Nanobody substitutions against 5'-nucleotidase SurE

The target is the 5'-nucleotidase SurE from Bacteroidota.

Target sequence: MAINSSRPTILVTNDDGIEAHGLHALATAMLELGDVVVVAPREGHSGMSQALTVRVPVRYREEKGDTPYRQYSVSGTPTDCVKLALHTIVPCRPALVVAGINHGSNASINVLYSGTMGATLEGCVAGLPSIGFSLVNREPGADLTPYLPYCVDIARAVLERGLPDGVALNVNLPRRAVQGVKICRQAPARWHSEYDARQDPWGGDYYWLTGIFESLDGEAEDTDDWALRHSYISIVPTRVDMTDYPMMKAMEDWKWRKH

Starting nanobody: QVQLVESGGGLVQAGGSLRLSCAASGITFSTYIMAWYRQDPGKQRALVARIGVYGYIIYDDSVKGRFTISRDNAKNTVHLQMNSLKPEDTAVYYCNALSATRRLNYWGQGTQVTVSS

Every statement about binding here comes from a prediction of the interface, so structures and outcomes alike are computed rather than measured.

Round 1 changes the nanobody's tyrosine 56 to aspartate, in CDR2 (numbering runs sequentially along each chain). Predicted binding is greatly reduced relative to the starting design. Tyr56 lies against the target's helical residues Glu32, Leu33 and Arg156, whereas the aspartate variant cannot be placed reliably. The substitution removes a broad ring and brings a negative charge near Glu32, and either could account for the loss. The starting design remains the incumbent.

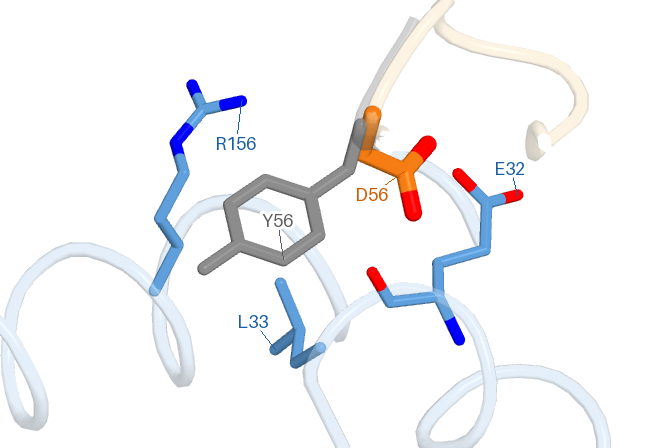
Tyrosine 56 to aspartate, overlaid on the earlier pose, with the old side chain in gray, the new one in orange and target Glu32, Leu33 and Arg156 in blue. Only one of the repeated predictions is pictured each time, with dashes for its possible hydrogen bonds; the discussion ignores those that don't recur across predictions.

Round 2 combines glycine 52 to alanine with tyrosine 59 to arginine, both in CDR2. By the model, this variant is much less likely to bind. In the incumbent, Gly52 only grazes target Glu32 and Tyr59 only grazes target Arg7, and the variant yields no dependable complex. A methyl group may crowd the loop, or the new arginine may repel Arg7, but the two effects cannot be separated.

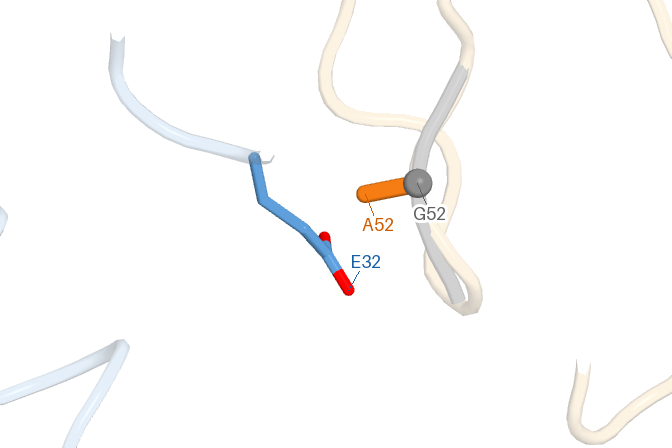
Glycine 52 to alanine, superimposed on the earlier pose beside target Glu32.

Round 3 takes isoleucine 58 to threonine in CDR2, and predicted affinity falls sharply. Ile58 spans the target's Arg7, Glu32, Leu33 and Gly34, while the smaller, polar threonine keeps only Arg7. Hydrogen bonds from binder Arg50 to the target's Leu31 backbone and from binder Asp61 to target Ser6 also disappear. A new one between binder Tyr56 and target Arg156 apparently does not make up for these losses.

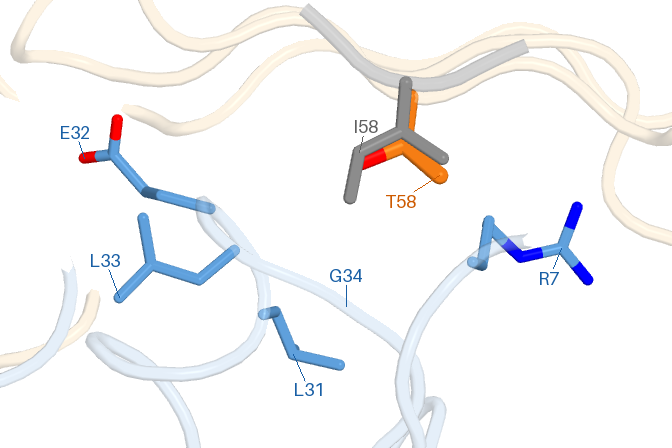
Isoleucine 58 to threonine, with target Arg7, Leu31, Glu32, Leu33 and Gly34.

Round 4 pairs tyrosine 54 to valine in CDR2 with asparagine 105 to leucine in CDR3. Predicted affinity rises sharply. Valine gives up the tyrosine's contact with target Leu148 but still meets Glu32, Pro149 and Val152 and keeps its backbone hydrogen bond to Glu32. The backbones of binder Gly55 and Tyr56 now bond to Glu32 too, which suggests that a compact side chain lets the loop close around the glutamate. Leu105 rests against target Asp66 without the asparagine's hydrogen bonds. Elsewhere, binder Lys64 gains a hydrogen bond to the target's Ser5 backbone, and binder Asp61 loses its bond to Ser6. Both substitutions pass into the new incumbent.

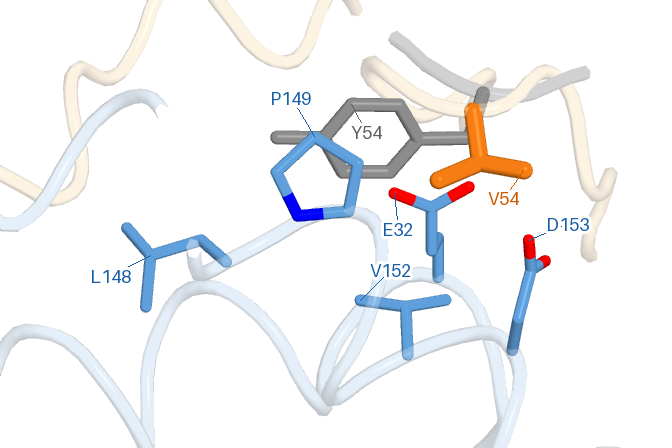
Tyrosine 54 to valine, among target Glu32, Leu148, Pro149, Val152 and Asp153.

Round 5 returns valine 54 to tyrosine, leaving Leu105 in place. This is predicted to diminish binding greatly. The ring reaches target Leu148 again, and a few contacts appear around target Arg7 and Gly34, but binder Gly55 and Tyr56 lose their backbone bonds to Glu32, and binder Ala100 leaves target Ala25. This reversal isolates valine as an important contributor, probably because the backbone bonds are worth more than the ring's extra reach. Whether Leu105 helps in itself stays unresolved.

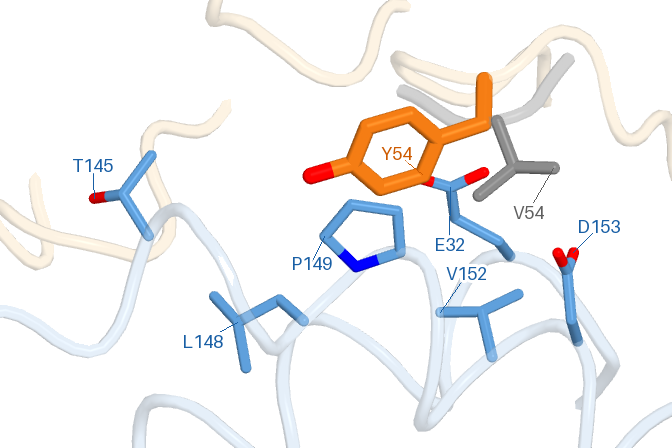
Valine 54 to tyrosine, with target Glu32, Thr145, Leu148, Pro149 and Val152.

Round 6 introduces glycine 52 to histidine and glycine 55 to alanine, both in CDR2. The pair is expected to reduce affinity by a wide margin. The two glycines sit by target Glu32, Gly52 in faint contact and Gly55 bonded through its backbone, and the variant has no trustworthy placement. Glycine permits tight turns and close approaches, so a side chain at either site could distort the loop.

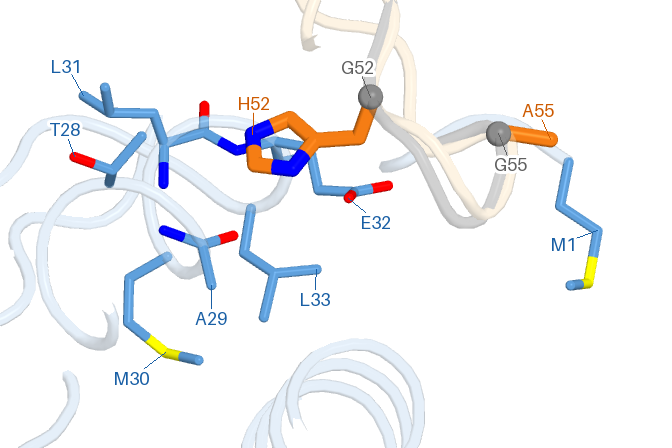
Glycine 52 to histidine and glycine 55 to alanine, laid over the earlier pose near target Met1 and Thr28 through Leu33.

Round 7 tests valine 54 to tyrosine together with threonine 101 to alanine in CDR3. Predicted binding is strongly reduced. Tyr54 retains only target Pro149, and the backbone bonds from binder positions 54, 55 and 56 to Glu32 all vanish. Thr101 contacts target Leu144 and hydrogen bonds to Thr145, whereas alanine, lacking the hydroxyl, merely brushes His21 and Thr145. Since the tyrosine alone is already costly, the alanine's share is unknown.

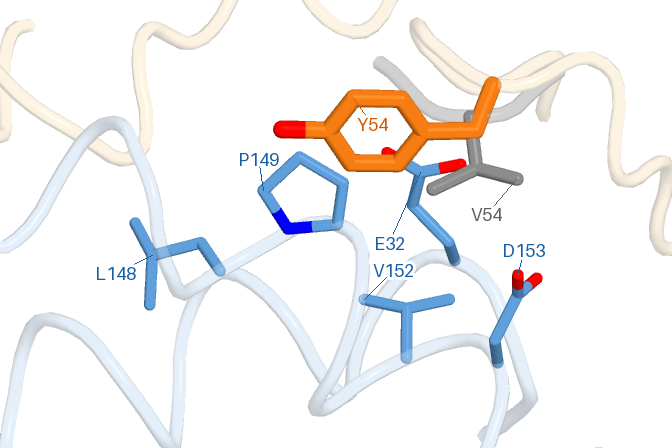
Valine 54 to tyrosine, shown against target Glu32, Leu148, Pro149, Val152 and Asp153.

Round 8 changes glycine 55 to leucine in CDR2 and leucine 98 to methionine in CDR3. The model makes this design far less likely to bind. In the incumbent, Gly55 bonds to target Glu32 and Leu98 sits against target Thr28 and Pro68, but no reliable arrangement emerges for the variant. Bulk in the CDR2 turn is a plausible cause, though the more flexible methionine may also fit its patch less well.

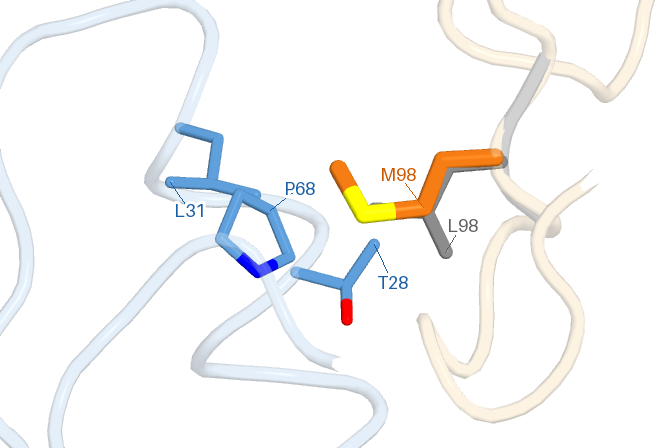
Leucine 98 to methionine, overlaid on the earlier pose with target Thr28, Leu31 and Pro68.

Round 9 brings isoleucine 58 to leucine and threonine 101 to asparagine, and predicted affinity falls steeply. Ile58 covers target Arg7, Glu32 and Leu33, and Thr101 engages target Leu144 and Thr145. The variant's contacts are too uncertain to read. Both substitutions roughly preserve polarity while removing a branch next to the backbone, so shape may matter at one or both sites.

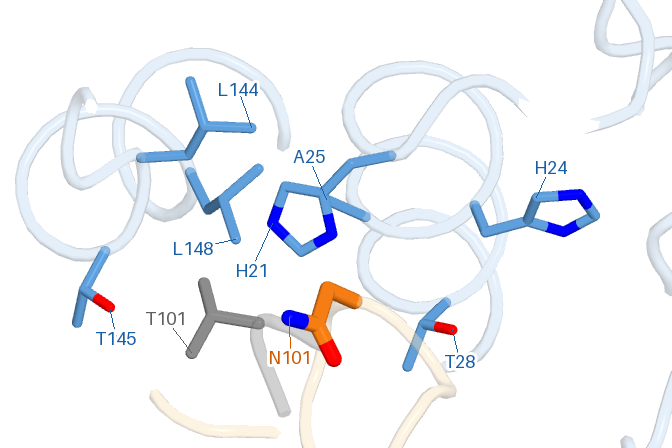
Threonine 101 to asparagine, set on the earlier pose near target His21, His24, Leu144 and Thr145.

Round 10 makes a single substitution in CDR1, threonine 31 to aspartate. It is predicted to diminish binding substantially. Either residue only skims target Thr145, and the one other difference is an added contact between binder Ile58 and target Gly34. The contacts do not explain this result.

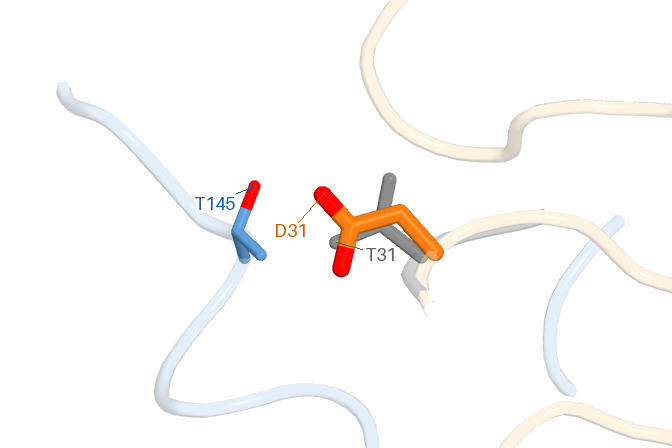
Threonine 31 to aspartate, beside target Thr145.

Round 11 converts glycine 55 to tyrosine, and predicted binding is greatly reduced. The incumbent's Gly55 offers its backbone to target Glu32, while the variant finds no convincing position on the target. With nothing else changed, the loss traces to position 55, where the turn probably needs glycine's flexibility or small size.

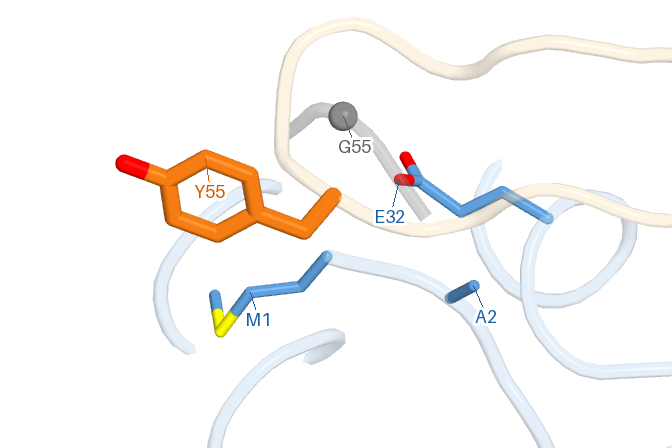
Glycine 55 to tyrosine, superimposed on the earlier pose with target Met1, Ala2 and Glu32.

Round 12 tries glycine 55 to tryptophan. This too is expected to reduce affinity severely. The complex is again too uncertain to show what becomes of the backbone bond to target Glu32. Alanine, leucine, tyrosine and tryptophan at this position have now all appeared in much poorer variants, consistent with a need for glycine, although only the aromatic residues are tested alone.

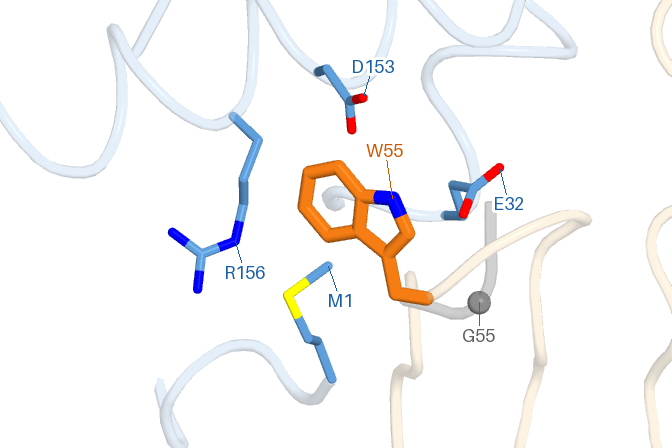
Glycine 55 to tryptophan, laid over the earlier pose near target Met1, Glu32, Asp153 and Arg156.

Round 13 changes isoleucine 33 to valine in CDR1. Predicted binding is essentially unchanged. The binder's Ile33 leans on target Thr28, which the shorter valine scarcely reaches, and the bond from binder Lys64 to the target's Ser5 backbone drops out. Neither contact appears essential, and the incumbent keeps its isoleucine.

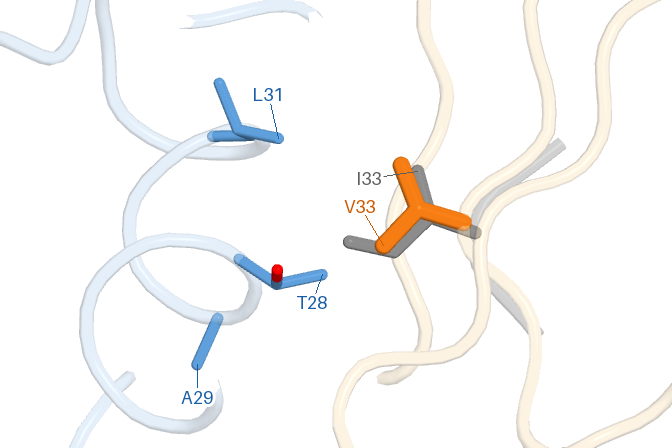
Isoleucine 33 to valine, with target Thr28, Ala29 and Leu31.

Round 14 couples isoleucine 33 to tryptophan with tyrosine 56 to serine. By the model, the result is much less likely to bind. The incumbent's Tyr56 touches target Met1, Glu32, Leu33, Val152 and Arg156 and hydrogen bonds to Asp153, while its Ile33 meets target Thr28. The variant cannot be positioned with confidence. Serine is probably too small to replace the ring, in keeping with round 1, but tryptophan may also overfill its site.

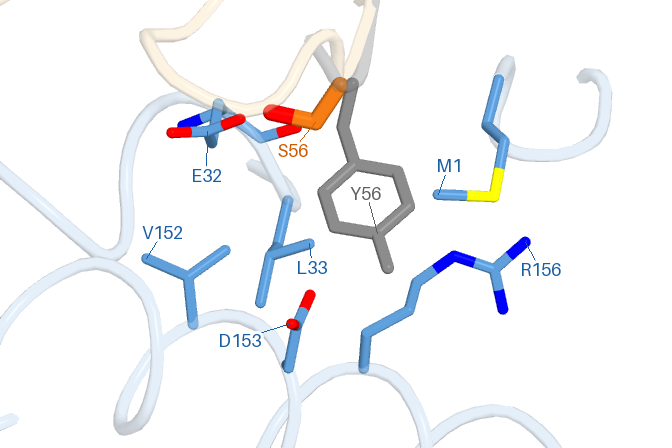
Tyrosine 56 to serine, overlaid on the earlier pose among target Met1, Glu32, Leu33, Val152, Asp153 and Arg156.

Round 15 changes isoleucine 33 to leucine, and predicted binding is improved. The side chain shifts its contact from target Thr28 to target Leu31, while binder Arg50 loses its hydrogen bond to the Leu31 backbone. Leucine branches farther from the backbone than isoleucine or valine, which may let it meet this more hydrophobic partner well enough to outweigh the lost bond. This variant becomes the incumbent.

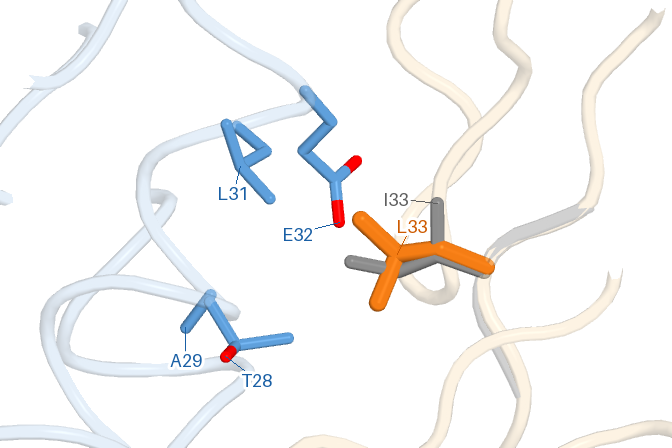
Isoleucine 33 to leucine, with target Thr28, Ala29, Leu31 and Glu32.

Round 16 applies glycine 52 to alanine and valine 54 to tyrosine. Predicted affinity falls far below that of the incumbent. There, Gly52 lies at the edge of target Glu32, and Val54 bonds to that glutamate while touching target Pro149 and Val152. The variant gives no dependable complex. Tyrosine has already proved costly at 54, so the alanine cannot be judged separately.

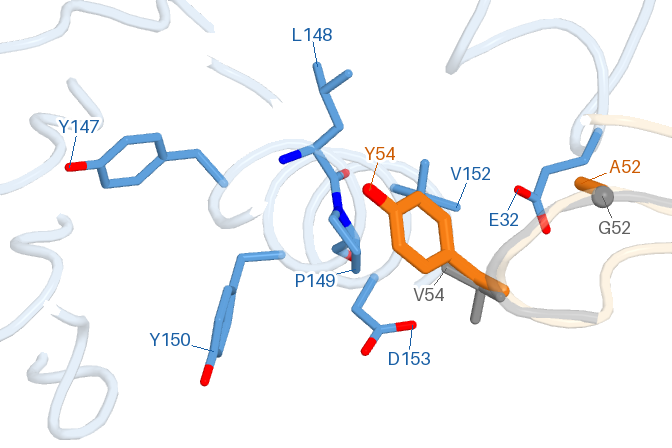
Valine 54 to tyrosine and glycine 52 to alanine, set on the earlier pose near target Glu32, Leu148, Pro149 and Val152.

The best design overall is the incumbent from round 15, which carries isoleucine 33 to leucine, tyrosine 54 to valine and asparagine 105 to leucine. Its predicted binding is greatly improved over the start, and its interface is modelled with confidence.

Final nanobody: QVQLVESGGGLVQAGGSLRLSCAASGITFSTYLMAWYRQDPGKQRALVARIGVVGYIIYDDSVKGRFTISRDNAKNTVHLQMNSLKPEDTAVYYCNALSATRRLLYWGQGTQVTVSS

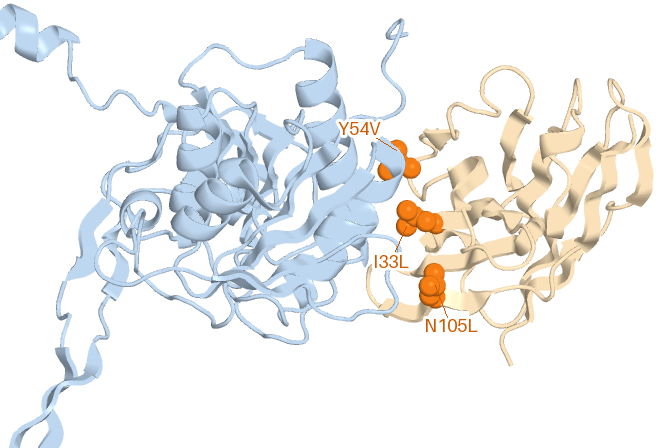
The whole final complex, with the target in pale blue, the binder in pale orange and the side chains that differ from the start as orange spheres.

Against this target, the predictions favor above all a CDR2 loop that cups Glu32 with backbone hydrogen bonds from binder Val53, Val54, Gly55 and Tyr56. They prefer a compact valine at 54 against target Pro149 and Val152, glycine at 55, and a tyrosine at 56 that covers target Leu33, Val152 and Arg156 and bonds to Asp153. On either side, they favor aliphatic residues of a particular shape: isoleucine at 58 over target Arg7, Glu32 and Leu33, and leucine at 33 against target Leu31.

Around this core, the modelled interface includes a salt bridge from binder Asp60 to target Arg7 and a hydrogen bond from binder Asp61 to target Ser6. CDR3 sets Leu98 and Ala100 by target Thr28, Thr101 by Leu144 and Thr145, Arg103 by His24 and Leu105 by Asp66, though the individual worth of these contacts is not established. In the binder, the predictions argue against tyrosine at 54, bulky rings at 55, aspartate at 31 or 56, and threonine at 58. Glycine is also the safer choice at 52, although its replacements are tested only alongside other substitutions.